# Shaping a nanobody against an AraC-type domain

A phenylalanine on a loop of the target sits at the heart of this site, met by side chains from the nanobody's CDR1 and CDR2. The target is an AraC-type arabinose-binding/dimerisation domain-containing protein from Bacilli. Every structure and every verdict on binding here comes from computation, with no experimental measurement behind it.

Target sequence: MQVISTPYVLNERKKQAGKVFETSKAQVLNIQLKSGESIPDHFADCDVLIIVRSGIVSFTVNDETVELTSESLLHMEPKELHSLTAKEDADVVVVKIK

Starting nanobody: EVQLVESGGGLVQPGGSLRLSCAASGFLANVYFMAWYRQAPGKGRELVAGILGSGVIAYADSVKGRFTISRDNAKNTLYLQMNSLRPEDTAVYYCAAEAESPVRPNSYTFYWGQGTLVTVSS

Backbone model:
Amino acid sequence: MQVISTPYVLNERKKQAGKVFETSKAQVLNIQLKSGESIPDHFADCDVLIIVRSGIVSFTVNDETVELTSESLLHMEPKELHSLTAKEDADVVVVKIK
Amino acid sequence: EVQLVESGGGLVQPGGSLRLSCAASGFLANVYFMAWYRQAPGKGRELVAGILGSGVIAYADSVKGRFTISRDNAKNTLYLQMNSLRPEDTAVYYCAAEAESPVRPNSYTFYWGQGTLVTVSS
């Protein structure tokens, strides 16, 4: 059993993204964004699950835009182009399923 | 400090070709993603082509079959071969890389070049 600490670290910095956990079967990232900040379009070579822990995040996937909160999950298939923008200060967990 | 420097832009006629290059001046550790983006006047910056650290490549639909992204891993140099150019390809082209931060372990940093202008006009 392992508890992985992912505290909110943004004070003066506007965004943070990084790996917080990895096994042979999964990689977990934490993305933290101040309101108005964005991650530019990119993609992954695996299935991806997006979990919003707090805030509101607008995701654009293949030119379709959805709004995520802590009440929903987003799944993306390999090679789907995506970007995201925080509408409120946001904390996001990304799980890449290898 | 790492800087990305693009070259190879210019004026070309429709149907022509250009090859863009992007060189890193500095050390990049654990590069996870490299890509070309473009921004036309009055528009947002859009992904043109990207290559993951694994070598997996994706293209925007508007450039598939015309553009080819490639990378020289030994030199951290990124290329974009652009063929069958159209007026709508006119934009400033930016090189980008996402790599591990040199200051903050397990944190990713996105590096941007200054851009190189491509004009496709008769």
């Amino acid at each position: 059993m392992q508890v992985i600490s992912t505290p909110y670290v943004l004070n003066e910095r506007k965004k943070q993204a990084g790996k917080v956990f990895e096994t042979s079967k999964a990689q977990v990232l934490n993305i933290q964004l101040k309101s108005g900040e964005s991650i530019p379009d990119h993609f992954a070579d695996c299935d991806v699950l997006i979990i919003v822990r707090s805030g509101i995040v607008s995701f654009t996937v293949n030119d379709e835009t959805v709004e995520l909160t802590s009440e929903s999950l987003l799944h993306m298939e390999p090679k789907e182009l995506h970007s995201l923008t925080a509408k409120e200060d946001a904390d996001v967990v990304v799980v890449k399923i290898k | 400090e790492v800087q990305l420097v693009e070259s190879g832009g210019g004026l070309v006629q429709p149907g022509g070709s250009l090859r863009l290059s992007c060189a890193a001046s500095g050390f990049l550790a654990n590069v996870y993603f490299m890509a070309w983006y473009r921004q036309a006047p009055g528009k947002g910056r859009e992904l043109v082509a990207g290559i993951l650290g694994s070598g997996v490549i994706a293209y925007a639909d508007s450039v598939k079959g015309r553009f080819t992204i490639s990378r020289d891993n030994a030199k951290n140099t990124l290329y974009l071969q652009m063929n069958s150019l159209r007026p709508e390809d006119t934009a400033v082209y930016y090189c980008a890389a996402e790599a591990e931060s040199p200051v903050r372990p397990n944190s990713y940093t996105f590096y941007w070049g200054q851009g190189t202008l491509v004009t496709v006009s008769s």

Residues are numbered sequentially along each chain, without an antibody numbering scheme. At the start, CDR1, CDR2 and several framework residues gather around the target loop from P40 to D45, which carries that phenylalanine, F43. CDR3 pairs with the target strand from Q16 to K19. Each step mutates the incumbent, the best nanobody so far, and is ranked against it.

## CDR2 and the target's F43 loop

Step 1 makes G50→A/L52→F/I57→Q, and the variant ranks far worse. In the incumbent, G50 grazes target F43, L52 rests against target F43, A44 and D45, and I57 forms a backbone hydrogen bond with target K79. The variant has no reliable pose. Crowding near the loop is plausible, but the mutations cannot be judged separately.

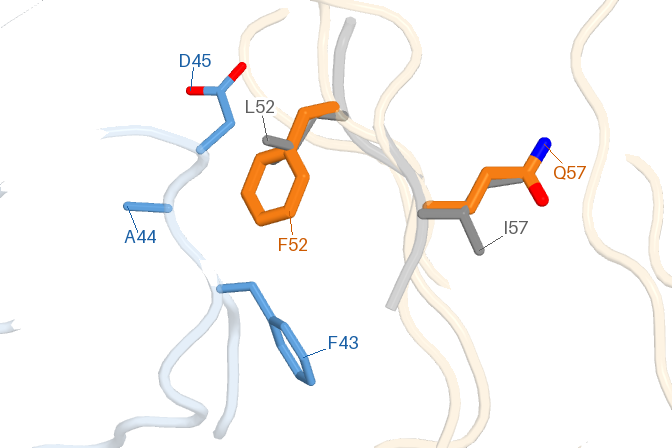
L52→F and I57→Q beside target F43, A44 and D45, with old side chains gray, new ones orange and target residues blue. Throughout, dashed lines are the polar contacts of just the one model drawn; the text goes by what most predictions agree on, which may be fewer bonds.

Step 2, G50→V/L52→F, brings a large predicted loss. Both mutations enlarge residues facing target F43, and the complex cannot be modelled with confidence. Binder I57 is untouched this time, so the changes at 50 and 52 are enough to do the damage.

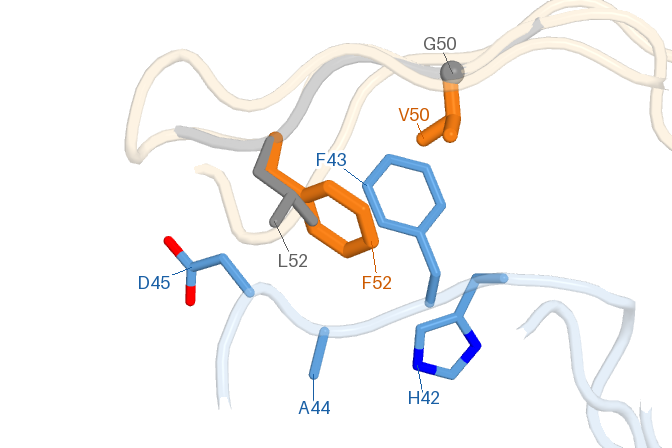
G50→V/L52→F laid onto the incumbent's pose, near target H42, F43, A44 and D45.

With L52→Y alone in step 3, the modelled interface deteriorates sharply. Leucine's fit against target F43, A44 and D45 gives way to an uncertain pose. A compact, branched aliphatic group probably suits this spot better than a long, rigid ring.

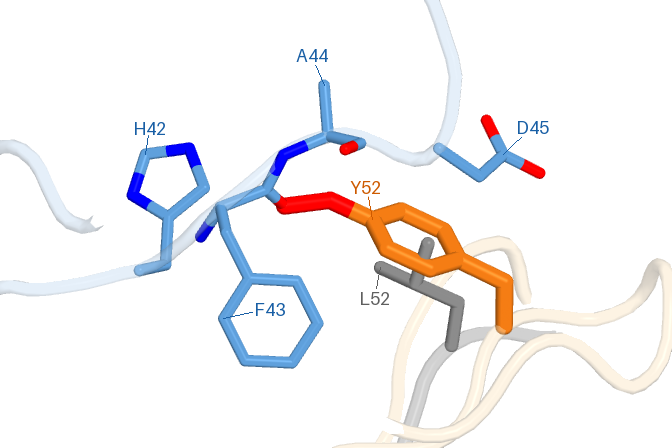
L52→Y beside target H42, F43, A44 and D45.

Step 4 combines G50→R/S54→I/A58→V and ranks far worse, leaving the starting design as the incumbent. Binder S54 normally hydrogen-bonds to target D45, and binder A58 touches target F43. No dependable pose emerges to show the cause, although isoleucine cannot supply serine's hydrogen bond and the other mutations add bulk near the ring.

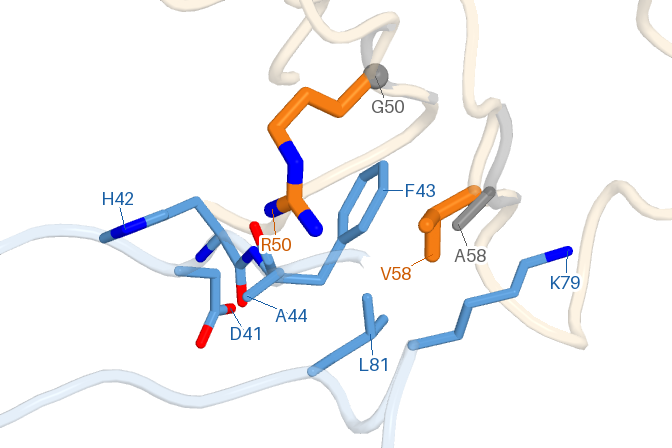
G50→R and A58→V laid onto the incumbent's pose, with target D41 to A44, K79 and L81.

## CDR3 along the target strand

Step 5, S107→V, yields a predicted gain. Serine's hydrogen bond to target Q16 is replaced by valine packing against the same residue, and binder Y108 picks up contact with target K19. Glutamine has a nonpolar stretch below its amide, and valine favors extended backbones, so packing and strand pairing may both benefit. V107 is carried forward.

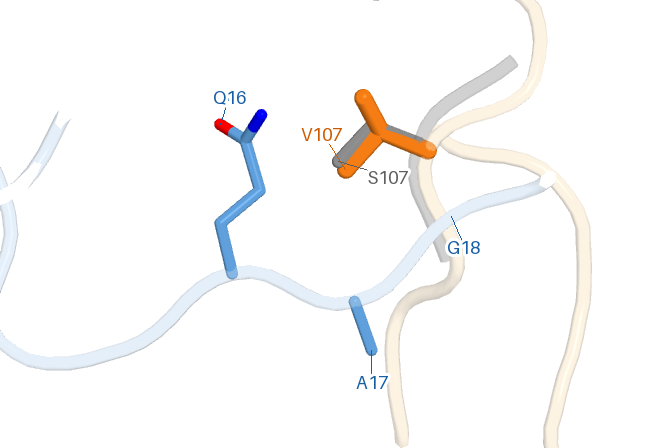
S107→V beside target Q16, A17 and G18.

Y108→F, in step 6, leaves the ranking essentially unchanged. Phenylalanine keeps the backbone hydrogen bond to target A17 and the packing against target G18, K19 and L29. It also leans on A17, while binder R104 gains a hydrogen bond to target Q16. The hydroxyl appears dispensable, but the incumbent retains Y108.

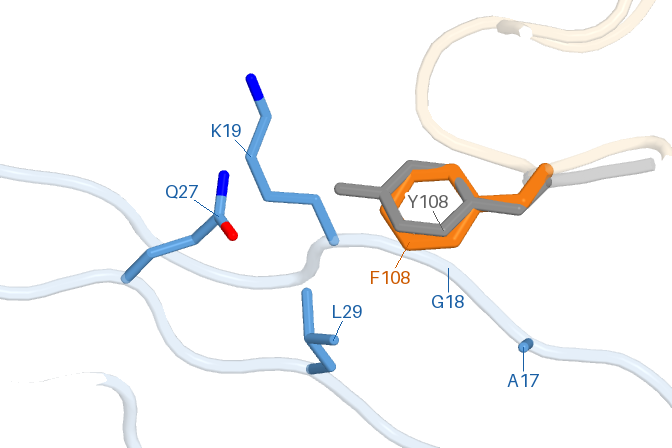
Y108→F among target A17, G18, K19, Q27 and L29.

Step 7 introduces V107→N, which ranks worse. Asparagine still lies against target Q16, so the contacts alone do not explain the difference. Its polar amide and weaker preference for strands may suit this position less well.

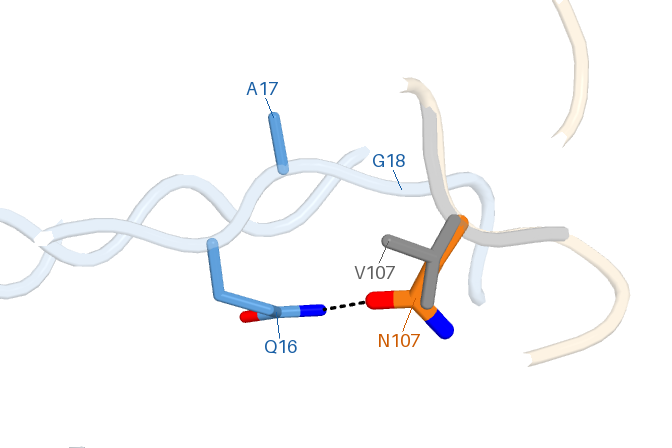
V107→N beside target Q16, A17 and G18.

In step 8, Y108→E produces a predicted loss. The backbone bond to target A17 survives, but packing against target G18, K19 and L29 disappears, and a hydrogen bond from binder R104 to target Q16 does not compensate. Glutamate forms no salt bridge with the nearby lysine, suggesting that this patch is better served by a broad ring.

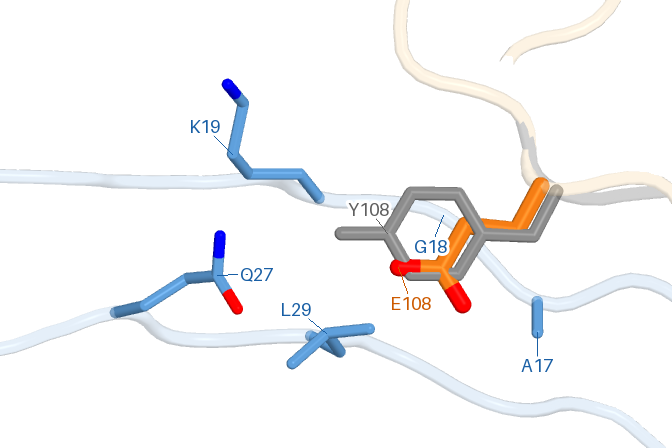
Y108→E among target A17, G18, K19, Q27 and L29.

## CDR1 and the other binding loops

Step 9 rewrites part of CDR1 with Y32→Q/F33→M/M34→S, and the modelled interface improves. M33 nestles against target H42 and F43 as phenylalanine does, while positions 32 and 34 have no lasting target contact before or after. Framework L47 adds a backbone hydrogen bond to target D41 and contact with target F43. Flexible methionine may let the loop settle differently, but no single mutation can take the credit. All three enter the incumbent.

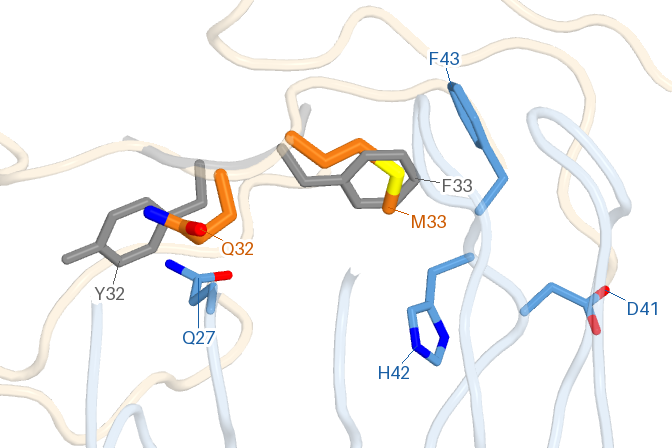
Y32→Q and F33→M with target Q27, D41, H42 and F43.

Step 10, Q32→S/Y108→D, ranks worse. Binder position 32 stays out of steady contact. D108 holds the backbone bond to target A17 but gives up the packing against target K19 and L29. The resemblance to step 8 makes the missing ring the likelier cause.

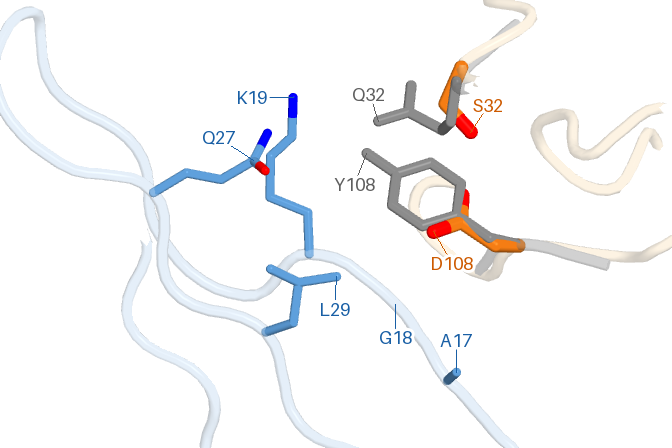
Q32→S/Y108→D with target A17, G18, K19, Q27 and L29.

For S54→Y/R104→E/V107→R in step 11, the predicted loss is large. The incumbent's R104 lies against target R13 despite their like charges, so glutamate might seem a natural partner. However, the variant also replaces the serine that bonds to target D45 and the valine on target Q16. Its pose is uncertain, and the effect of the charge reversal remains unresolved.

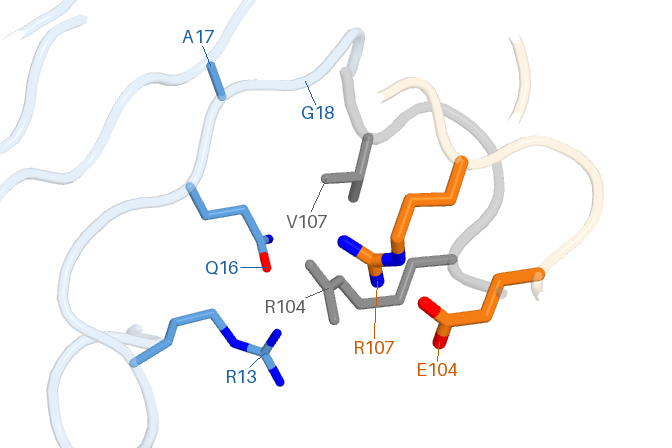
R104→E and V107→R laid onto the incumbent's pose, near target R13, Q16, A17 and G18.

Step 12 pairs G50→K/Y108→H and ranks far worse. A long, charged side chain replaces the glycine beside target F43, and a smaller, more polar ring replaces the tyrosine over target K19 and L29. Without a trustworthy pose, either could be responsible.

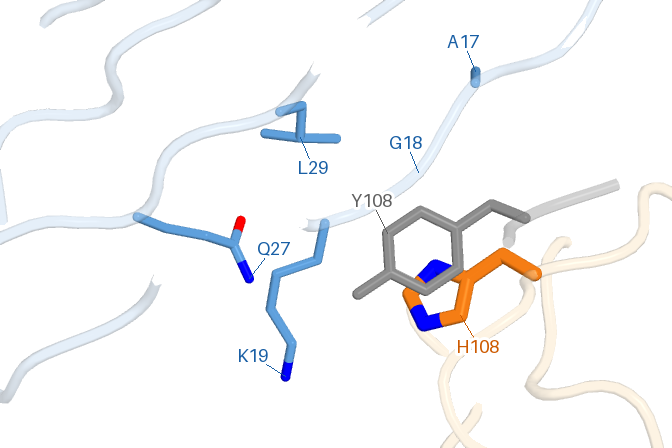
Y108→H laid onto the incumbent's pose, among target A17, G18, K19, Q27 and L29.

Under M33→L/L52→W/R104→H in step 13, the modelled interface deteriorates severely. The incumbent's M33 and L52 both meet target F43, and its R104 meets target R13, but the replacements cannot be placed reliably. Tryptophan is a reasonable suspect, since tyrosine alone at 52 has a similar effect.

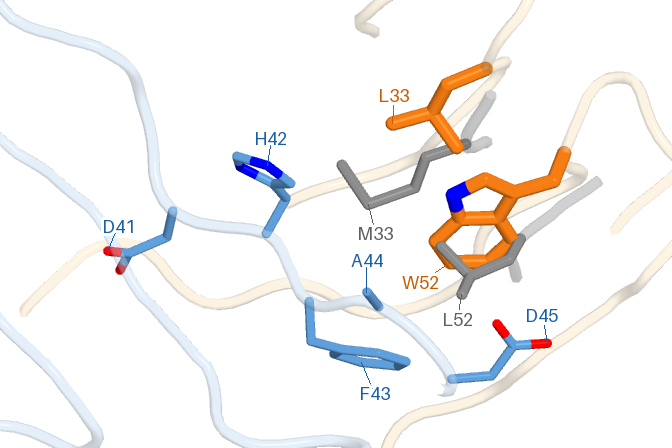
M33→L and L52→W around the target loop from D41 to D45.

Step 14, G50→F/F110→M, gives a large predicted loss. Binder F110 normally covers target P40, a common pairing of aromatic ring and proline. The variant removes that ring and adds one where glycine skims target F43. No convincing pose remains to distinguish lost packing from crowding.

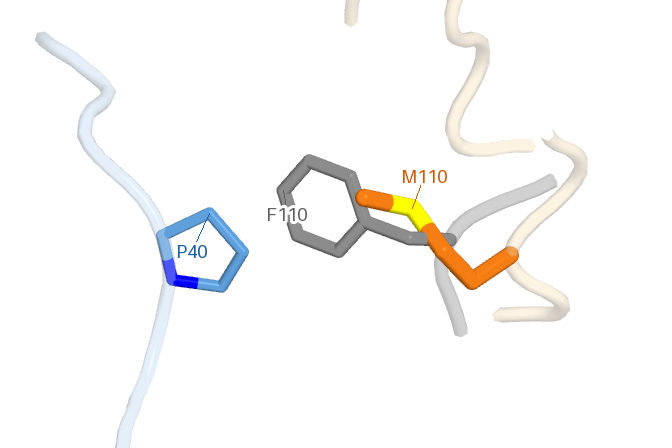
F110→M laid onto the incumbent's pose, beside target P40.

Step 15 makes only M33→N, and it ranks far worse. Methionine lies against target H42 and F43, whereas the asparagine variant finds no well-defined pose. Both phenylalanine and methionine support this contact, which suggests that the target's rings need a sizeable nonpolar partner.

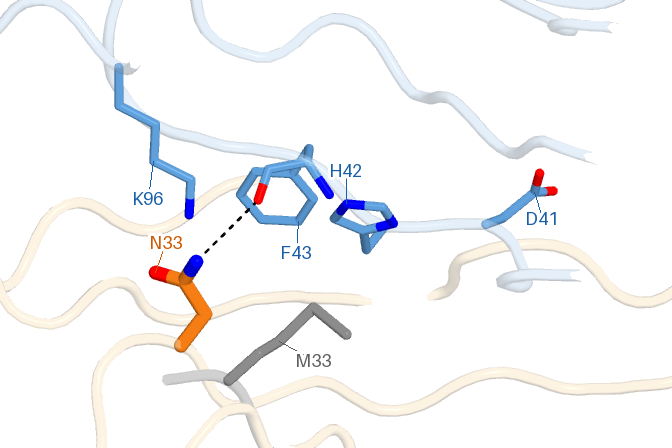
M33→N with target D41, H42, F43 and K96.

## CDR3 and its flanks

Step 16, E98→L/T109→E, ranks better. Neither position touches the target steadily, before or after, and binder L47 loses its backbone bond to target D41 and its contact with target F43. The contacts do not explain this gain, though an effect on CDR3's own shape is possible. Both mutations are carried forward.

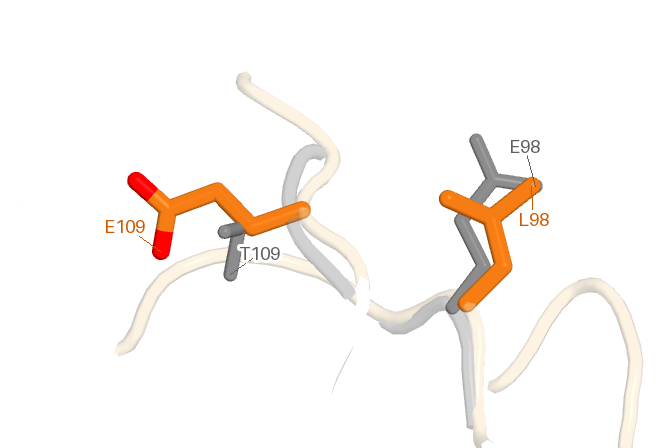
E98→L/T109→E, with no target residue close enough to be drawn.

R104→Q/Y108→N brings a predicted loss in step 17. Q104 hydrogen-bonds to target R13 and removes the pairing of like charges, but gives up arginine's packing there and its hydrogen bond to target Q16. N108 keeps the backbone bond to target A17 while losing target K19 and L29, and binder A58 gains contact with target K79. The lost ring again seems a likely cause, although it is not isolated here.

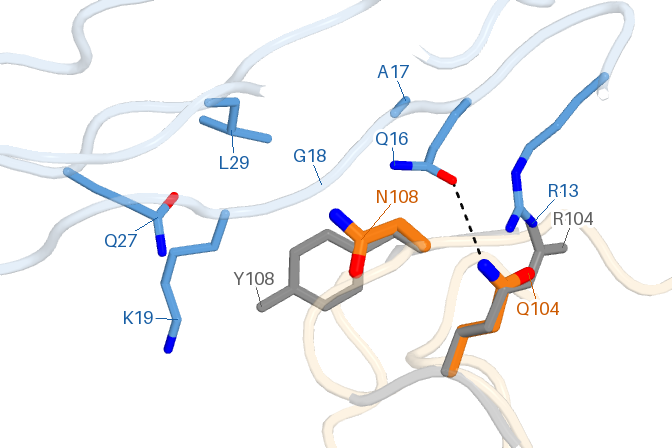
R104→Q/Y108→N with target R13, Q16 to K19, Q27 and L29.

## CDR2 beside target D45 and K79

Step 18 makes V56→Y/I57→Y/A58→I, and the modelled interface deteriorates greatly. Y56 keeps contact with target K79 but loses target D45, Y57 lacks isoleucine's backbone bond to K79, and I58 still meets target F43. Farther away, binder L47 trades target D41 for F43, and binder Y108 leaves target L29. A new salt bridge from binder E109 to target R13 and contact between binder F110 and target H42 do not make up for this. Such scattered changes suggest that the added bulk shifts the whole nanobody.

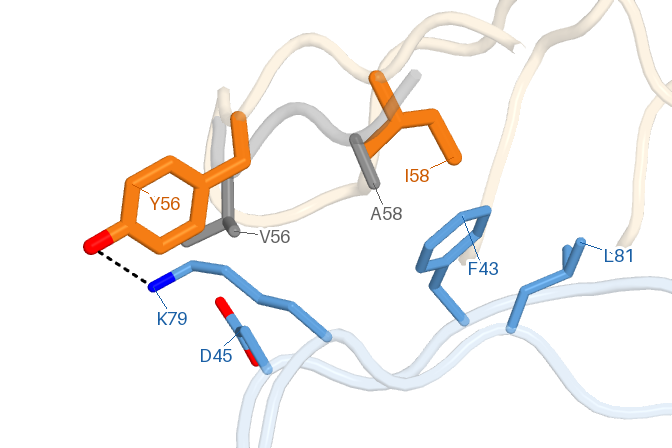
V56→Y and A58→I near target F43, D45, K79 and L81.

Step 19, V56→N/V107→Y, ranks worse. N56 stays against target D45 and adds a hydrogen bond to it, but loses target K79. In CDR3, Y107 covers target G18 as well as Q16. The lost lysine contact or a poorer fit at 107 could each outweigh these additions.

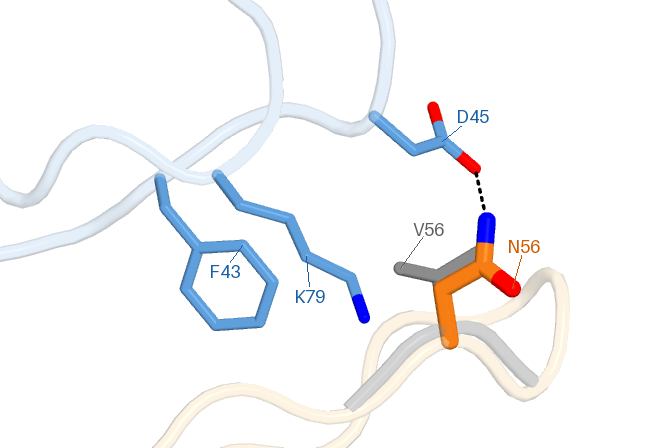
V56→N beside target F43, D45 and K79.

## The interface as a whole

The best design is the incumbent from step 16, which carries Y32→Q/F33→M/M34→S/E98→L/S107→V/T109→E. It ranks far better than the start, and its interface is predicted with confidence.

Final nanobody: EVQLVESGGGLVQPGGSLRLSCAASGFLANVQMSAWYRQAPGKGRELVAGILGSGVIAYADSVKGRFTISRDNAKNTLYLQMNSLRPEDTAVYYCAALAESPVRPNVYEFYWGQGTLVTVSS

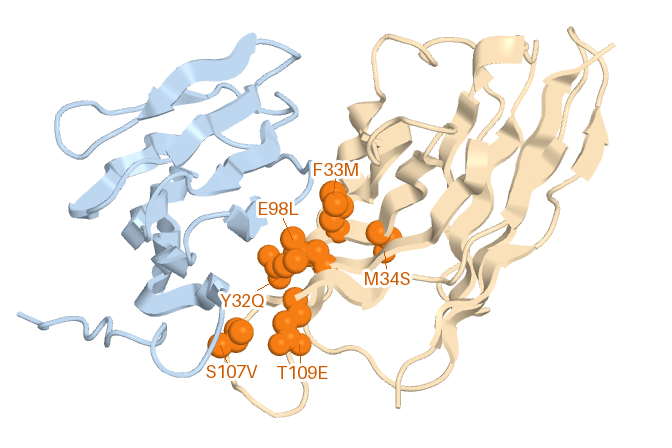
The final complex, with the target pale blue, the binder pale orange and side chains that differ from the start as orange spheres.

Around the target's F43 loop, the predictions favor close nonpolar packing from binder M33, L52 and A58, with G50 left small. Binder S54 supplies a hydroxyl to target D45, V56 spans target D45 and K79, and I57 makes a backbone bond with K79. Binder Y37, F110 and W112 surround target P40 with aromatic rings, and L47 covers target D41 and L81, although none of these four is varied alone.

Along the target strand, the predictions favor backbone pairing through binder N106 and Y108, a compact valine at 107, and tyrosine or phenylalanine at 108 to cover target K19 and L29. Binder Q32, S34, L98 and E109 are supported only as parts of their combinations.

The predictions disfavor aromatic bulk at binder position 52, asparagine at 33 or 107, and acidic or small polar residues at 108. Every variant that enlarges G50 or A58 also ranks far worse, though always alongside other mutations. A new hydrogen bond or salt bridge is not enough to justify a change here if existing packing is lost with it.